Substitutions in a three-helix contact face against a heme NO-binding protein

The target is a heme NO-binding protein from Phycisphaerae, a member of a family whose heme pocket senses nitric oxide. The binder is a minibinder of 87 residues. Every structure and every binding outcome described here comes from a structure prediction model; nothing has been measured.

Target sequence: MYGMVNQAIEAMVTEKFGAPQWELIKARAGVEDPAFVMMKQYPDAVTYALATAVAEHMNMPIADVLHAFGVYWIEFAGKGPWGKLMKASGSNTYELLGALDAMHTRIAVSFPALEPPSFRVEPRDGGLLLEYRSHRPGLAPFVLGLVQGVGNMYGEHLDIKQIAAKDAGAPCDAFMVRTRPANTSE
Starting design: QTEEEILKEIMEEVEEKAKEKFGKDIYKNQFKLFGYVLLIVDAIKNGEDLEKTIKELRKLAKKESKISYEILEILIDKVKSKYLKNN

Folding the sequences together gives this model.
Amino acid sequence: MYGMVNQAIEAMVTEKFGAPQWELIKARAGVEDPAFVMMKQYPDAVTYALATAVAEHMNMPIADVLHAFGVYWIEFAGKGPWGKLMKASGSNTYELLGALDAMHTRIAVSFPALEPPSFRVEPRDGGLLLEYRSHRPGLAPFVLGLVQGVGNMYGEHLDIKQIAAKDAGAPCDAFMVRTRPANTSE
Amino acid sequence: QTEEEILKEIMEEVEEKAKEKFGKDIYKNQFKLFGYVLLIVDAIKNGEDLEKTIKELRKLAKKESKISYEILEILIDKVKSKYLKNN
Repeated sequence: MYGMVNQAIEAMVTEKFGAPQWELIKARAGVEDPAFVMMKQYPDAVTYALATAVAEHMNMPIADVLHAFGVYWIEFAGKGPWGKLMKASGSNTYELLGALDAMHTRIAVSFPALEPPSFRVEPRDGGLLLEYRSHRPGLAPFVLGLVQGVGNMYGEHLDIKQIAAKDAGAPCDAFMVRTRPANTSE
Repeated sequence: QTEEEILKEIMEEVEEKAKEKFGKDIYKNQFKLFGYVLLIVDAIKNGEDLEKTIKELRKLAKKESKISYEILEILIDKVKSKYLKNN
């Protein structure tokens, strides 16, 4: 994964629990790197070990940690120029999710050796079908959190349902995303 | 010249100059630099007022960090000297 992913885990843990807790979590994960380089790819095992160590340290299910991290990722990436880019690319959740695929494609063309994940969208059943393609298993909770973070950015309530799972043998994770009224209690 | 070639050329030139000044700290800022490059390229492509765009980006980078501001100034210098020649 990109070092940017590991940096965002560090930022989330440091913000929520403090720098001493981050050092304990790094040690639990067996991570010796003093700092992560944002656009460098690291072994996926590093990112999974960090997420597992957070879950164990905080006595939380790994899916909840990944989901919280997905929400935080949009907040983290939204600081500085990428926040300006995201708001320029869409005025609502559907528009931004569609723009993420295009932004990811631009990154992949400029940095082909990094092989970043892809996002594809299409209208379906009054909502949006989102396809997340990566060779990495186990990230559905992170993608759910990411989509929720996009919804939060626009003040929209989302119903998100996973309809295909890479961990269950599908070629990608796929989600149905629907906007619902803000006053809906369900 | 394709957008991909423009983006890559700008990124490489700014990174080279920034590495001379900041060393390894540029690696922590590469994704932010790419975001700034995309914003400037979009402004040029869309025929937007580039000086207005630069003014807005300076405000954003200054609030963010000293390193972000200085990397943005390197980017602005490269863009003006290479593609605009109007300062």

In the starting design, three binder helices face the target, and helix 2 does most of the work. Its F31 lies against the target's M4, M38 and W82, and its own backbone hydrogen-bonds to W82. Further along, F34, L38 and L39 cover a greasy patch that includes the target's W82, L85, I107 and F111. Charge pairs frame this patch: binder E3 and D42 with the target's R106, and binder E56 with the target's K84. This design is the first current lead.

The first variant carries four substitutions: E3Q, Y27R, F34W and L57E. In the current lead, E3 forms a salt bridge with the target's R106, Y27 rests on V37, F34 touches W82, I107 and F111, and L57 lies against K84. Against the target, the E3Q, Y27R, F34W, L57E form is predicted to perform worse than the current lead, which stays unchanged. The pose shifts. Q3 now hydrogen-bonds to S110, R27 only grazes Q7, W34 moves to M38, M39 and F111, and E57 reaches nothing steadily. One likely factor is that glutamine has no charge to pair with R106, though four changes together cannot be separated.

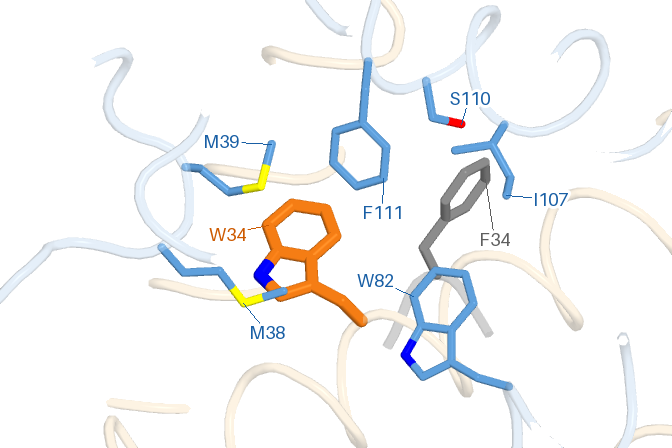
Close-up of F34W, with the old side chain in gray, the new one in orange and target residues, including M38, M39 and F111, in blue. Only one of the repeated predictions is pictured each time, with dashes for its possible hydrogen bonds; the description keeps to bonds found in a majority of the models.

The next variant combines F34M, G35L, E56W and L60H. F34 sits on the target's W82, I107 and F111; G35 lies close to P81, W82 and L85; E56 pairs with K84; L60 rests on G80. Change: F34M, G35L, E56W, L60H. Effect on the binder's predicted hold on the target: far looser. The lead stands. The model settles on no reliable placement, so there are no new contacts to read. The added bulk at position 35, where the helix runs close to the target, may contribute.

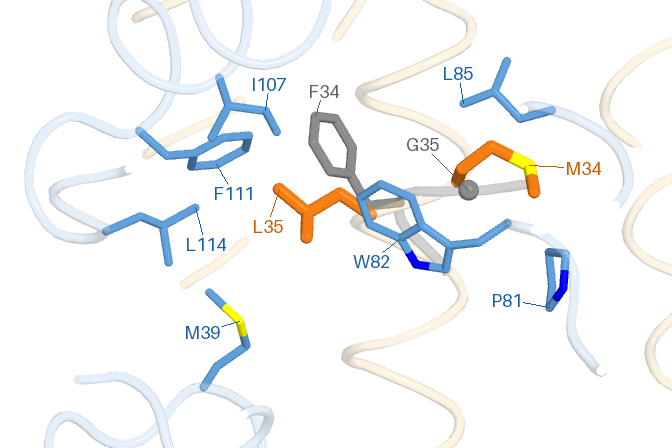
Close-up of F34M and G35L beside the target's P81, W82, L85 and F111.

Next come E4Q, K32H, L38F and L39F. E4 lies against the target's V109, K32 against P81, L38 against W82 and L85, and L39 against P81, K84 and L85. It is the E4Q, K32H, L38F, L39F variant whose binding is modelled here, and that binding is weaker than that of the current lead, which is kept. Several new contacts nonetheless look favorable: the H32 side chain hydrogen-bonds to the backbone of F76, and F38 extends to R106 and I107. Meanwhile F39 loses K84, and on helix 3 L57 and L60 lose K84 and G80. Those losses may outweigh the gains, but the contacts do not say which substitution is responsible.

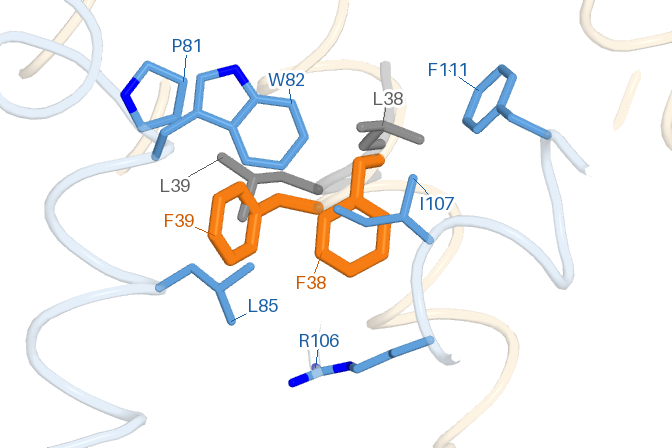
Close-up of L38F and L39F near the target's W82, L85, R106 and I107, with the old binder laid onto the new pose.

The following variant makes L39F alone. L39 touches the target's P81, K84 and L85. Against the current lead, the L39F variant loses on predicted affinity, and leucine stays. F39 keeps all three contacts, but the neighboring L57 no longer reaches K84. Perhaps the bulkier ring fits less easily here.

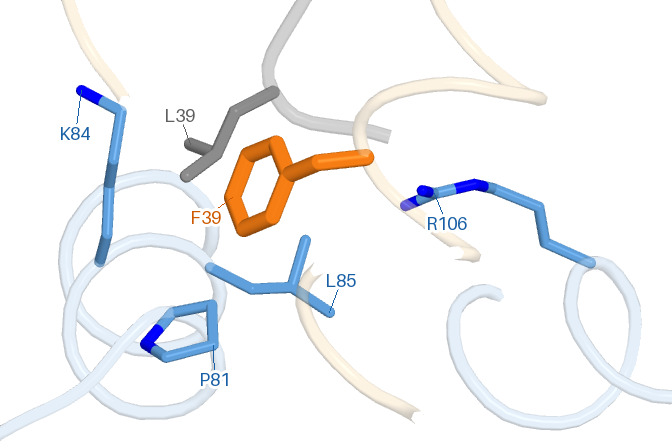
Close-up of L39F beside the target's P81, K84 and L85.

Now Y27N is tested alone. Y27, near the start of helix 2, rests on the target's V37. Against the target, the Y27N form is predicted to perform far worse than the current lead, so tyrosine stays. No dependable pose emerges. Asparagine is small and polar, and probably cannot replace the broad surface that tyrosine offers V37.

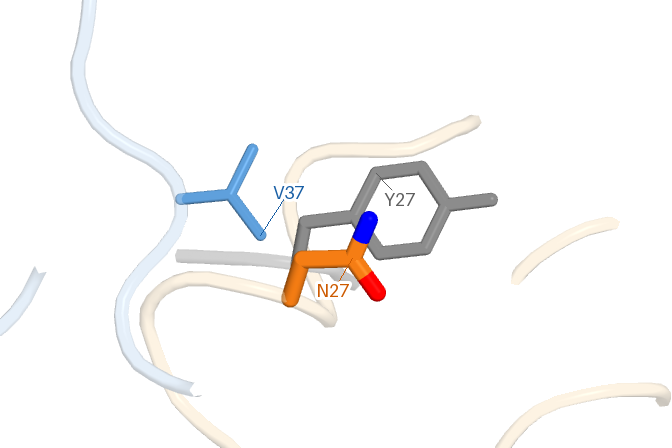
Close-up of Y27N near the target's V37, with the variant laid onto the earlier design's pose.

Four helix 2 substitutions follow: Y27F, K28Y, Y36I and L38E. Y27 rests on the target's V37, K28 lies near M38, Y36 covers P81, and L38 sits on W82 and L85. Change: Y27F, K28Y, Y36I, L38E. Effect on the binder's expected hold on the target: far looser. Nothing is carried forward. Again the model finds no trustworthy placement. A charged glutamate facing W82 and L85 is a plausible problem, but the other three changes may matter too.

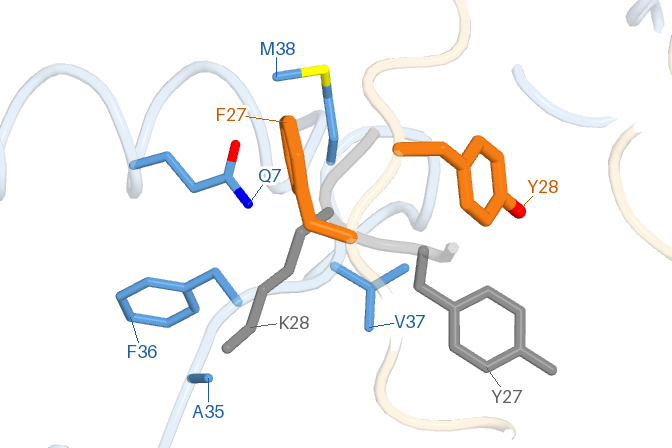
Close-up of Y27F and K28Y near the target's V37 and M38, with the variant laid onto the earlier design's pose.

The next variant pairs L38W with E64Q. L38 touches the target's W82 and L85, while E64, on helix 3, hovers near K79, G80 and P81. It is the L38W, E64Q variant whose binding is computed here, and that binding is weaker than that of the current lead, which remains. W38 still meets W82 and L85 and adds R106 and I107; the Q64 side chain hydrogen-bonds to the backbone of K79. These contacts look richer than before, so they do not explain the result.

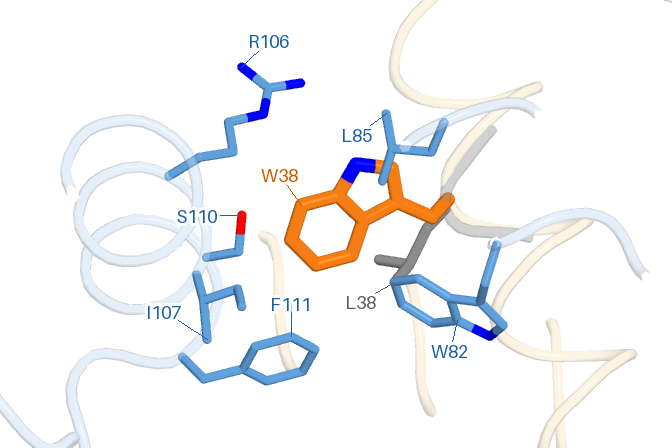
Close-up of L38W beside the target's W82, L85, R106 and I107, with the old binder laid onto the new pose.

Here G35V stands alone. G35 lies in helix 2, close to the target's P81, W82 and L85 but with no side chain to press on them. Against the current lead, the G35V variant loses heavily on predicted affinity, and glycine is retained. The model gives no reliable pose. Valine's extra bulk probably crowds a tight approach between helix and target.

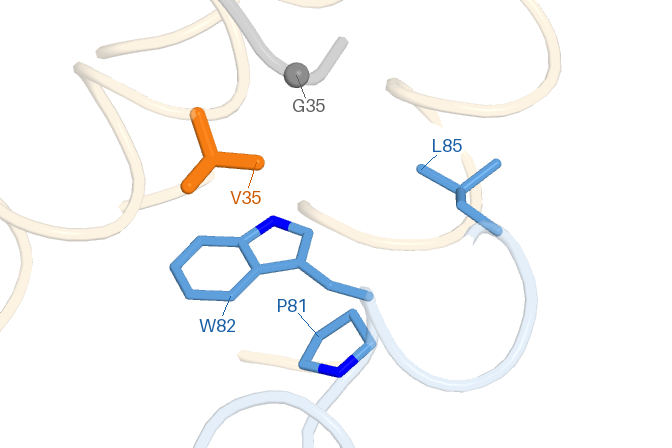
Close-up of G35V beside the target's P81, W82 and L85.

Next is E56W alone, on helix 3, where E56 forms a salt bridge with the target's K84. Against the target, the E56W form is predicted to perform worse than the current lead, and glutamate stays. W56 still lies against K84, and elsewhere Y27 gains A35 and F34 gains M38, but L57 loses K84. The likely cost is charge: tryptophan can cover a lysine but cannot neutralize it as glutamate does.

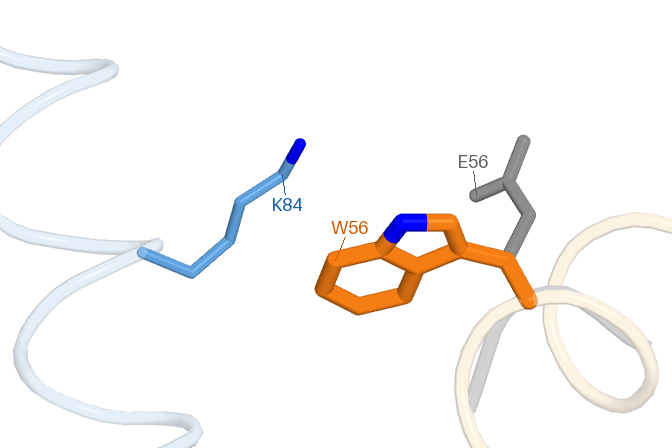
Close-up of E56W beside the target's K84, with the old binder laid onto the new pose.

Position 27 returns with Y27W, again replacing the tyrosine that rests on the target's V37. Change: Y27W. Effect on the binder's modelled hold on the target: far looser. Tyrosine is kept. No settled pose is available to inspect. Since tryptophan is also aromatic, an aromatic ring alone does not seem to be enough; its larger size may be the difficulty.

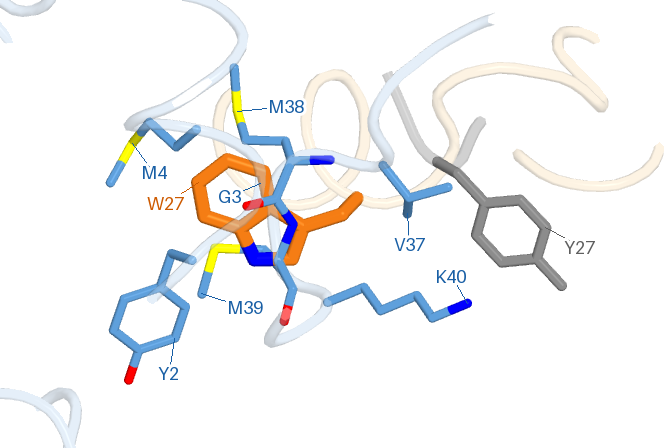
Close-up of Y27W near the target's V37, M38 and M39, with the variant laid onto the earlier design's pose.

The next variant makes F31M and E64S. F31 touches the target's M4, M38 and W82, with its backbone hydrogen-bonded to W82; E64 hovers near K79, G80 and P81. It is the F31M, E64S variant whose predicted binding is assessed here, and that binding is weaker than that of the current lead, which is unchanged. M31 keeps the backbone bond and meets W73, F76 and W82, but loses M4 and M38. S64 makes no steady contact, while K8 gains M39 and M11 gains M38. Losing an aromatic ring in this aromatic-lined site may hurt, though E64S came with it.

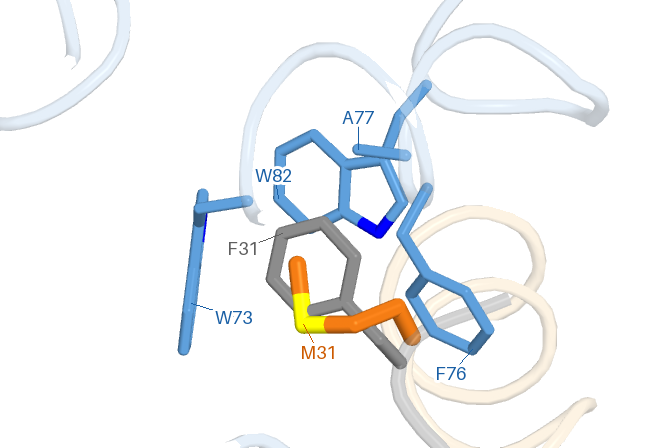
Close-up of F31M beside the target's W73, F76 and W82, with the old binder laid onto the new pose.

Now K32H is made alone. K32, on helix 2, lies against the target's P81. Against the current lead, the K32H variant wins on predicted affinity by a wide margin, and becomes the new lead. The H32 side chain hydrogen-bonds to the backbone of F76 and rests on F76, G80 and P81. On helix 1, K8 and E12 gain M39, and E15 hydrogen-bonds to Q7. Histidine probably suits this spot because it is both polar and aromatic, so it can bond and stack in one place.

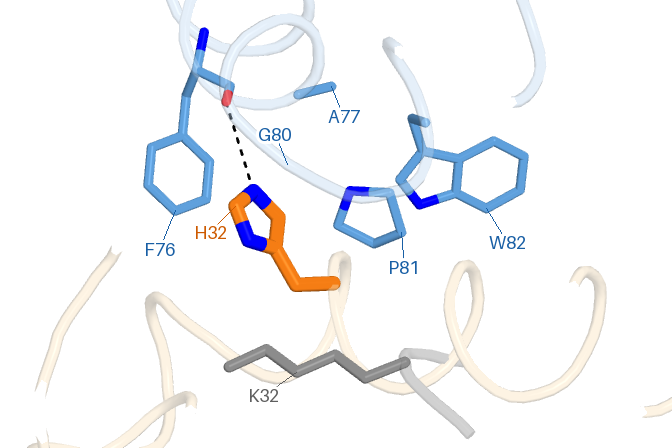
Close-up of K32H beside the target's F76, G80 and P81.

On top of K32H come E4P, F34A, L38F and D42E. In the current lead, E4 touches the target's F111, P112 and A113, and its side chain bonds to the backbone of A113. F34 meets M4, W82 and F111; L38 meets W82, I107 and F111; D42 pairs with R106. Against the target, the E4P, F34A, L38F, D42E form is predicted to perform better than the current lead, and all four are carried forward. P4 keeps only P112, A34 keeps M4 and F111, F38 covers W82, L85, R106 and I107, and E42 preserves the salt bridge. The smaller A34 may leave room for the larger F38, one helical turn away, but the four effects are not separated.

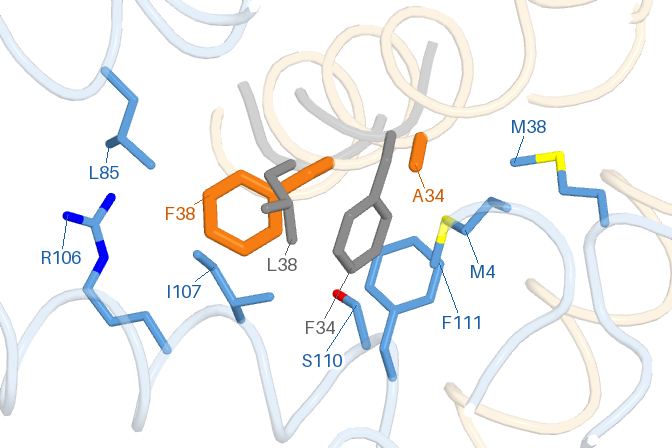
Close-up of L38F and F34A beside the target's M4, L85, R106, I107 and F111.

The next variant is S68A, on helix 4, where S68 has no steady contact with the target. Change: S68A. Effect on the binder's predicted hold on the target: neither clearly tighter nor looser. Serine stays. A68 also touches nothing on the target, which fits the flat result.

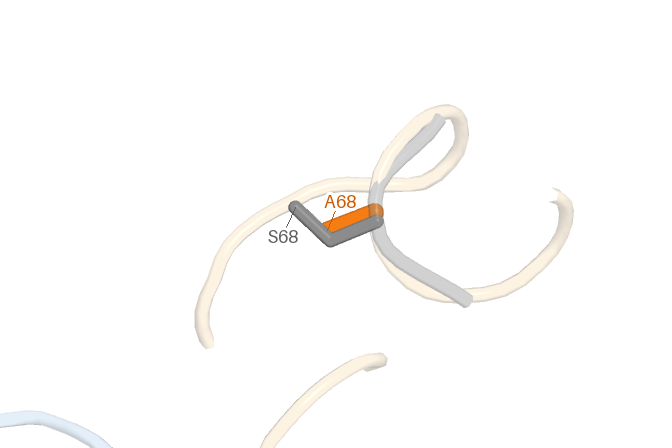
Close-up of S68A, where no target residue is close enough to be drawn.

Four more substitutions follow: L33V, A34L, L57I and L60Y. L33 rests on the target's M38, and A34 on M4 and F111; L57 and L60 make only loose approaches around K84 and G80. It is the L33V, A34L, L57I, L60Y variant whose binding is modelled here, and that binding is far weaker than that of the current lead, which stands. V33 and I57 make no steady contact, L34 trades M4 for W82, and Y60 settles on G80 and K84. K8 loses M39, and Q30 loses M4 and its backbone bond to Q7. Valine's shorter side chain may explain the lost M38 contact, but not necessarily the whole drop.

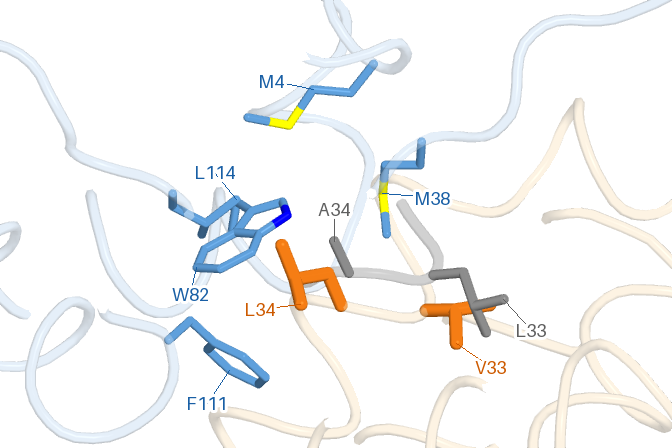
Close-up of A34L and L33V beside the target's M4, M38, W82 and F111.

The next variant joins M11L to V79I. M11, on helix 1, touches the target's M38 and M39; V79, on helix 4, touches nothing steadily. Against the current lead, the M11L, V79I variant wins on predicted affinity, and both substitutions are kept. L11 holds M38 and M39 and adds F111. E12 regains M39, E15 regains its bond to Q7, and Y27 reaches E10, while Q30 gives up M4 and its bonds to Q7 and F36. Leucine's apolar side chain suits this greasy spot, but the pair was not split, and I79 still makes no contact.

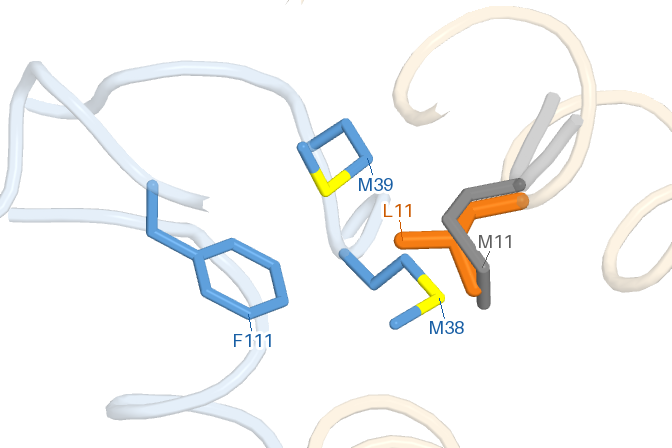
Close-up of M11L beside the target's M38, M39 and F111.

That variant is the overall best, predicted to bind far better than the starting design. It carries E4P, M11L, K32H, F34A, L38F, D42E and V79I.

Final design: QTEPEILKEILEEVEEKAKEKFGKDIYKNQFHLAGYVFLIVEAIKNGEDLEKTIKELRKLAKKESKISYEILEILIDKIKSKYLKNN

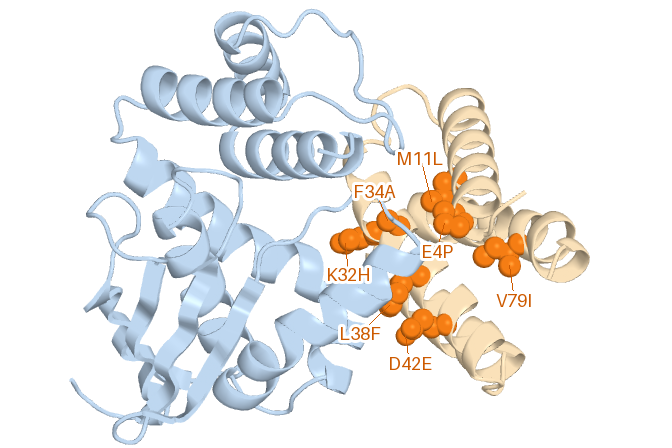
The whole final complex, with the target in pale blue, the binder in pale orange, and the side chains that differ from the start as orange spheres.

What do the predictions favor against this target? Helix 2 carries the interface. The clearest single gain is histidine at position 32, polar enough to bond to the backbone of the target's F76 and flat enough to lie on P81. Position 35 favors glycine: valine alone is predicted to be far worse. Position 27 favors tyrosine, since asparagine and tryptophan each fail badly alone. Position 39 favors leucine over phenylalanine.

Other lessons are less certain because substitutions came together. Phenylalanine at 31 seems worth keeping among the target's aromatic residues. Alanine at 34 with phenylalanine at 38 belongs to an improved set, yet phenylalanine at 38 also appears in a weaker one, so its surroundings matter. On helix 1, leucine at 11 suits M38, M39 and F111.

At the edges, the target's basic residues call for acids: glutamate at 56 for K84, where tryptophan alone is worse, and aspartate or glutamate at 42 for R106. The predictions advise against bulk at 35, against changing the tyrosine at 27, and against giving up the charge at 56. They also caution that more contacts do not always mean stronger predicted binding.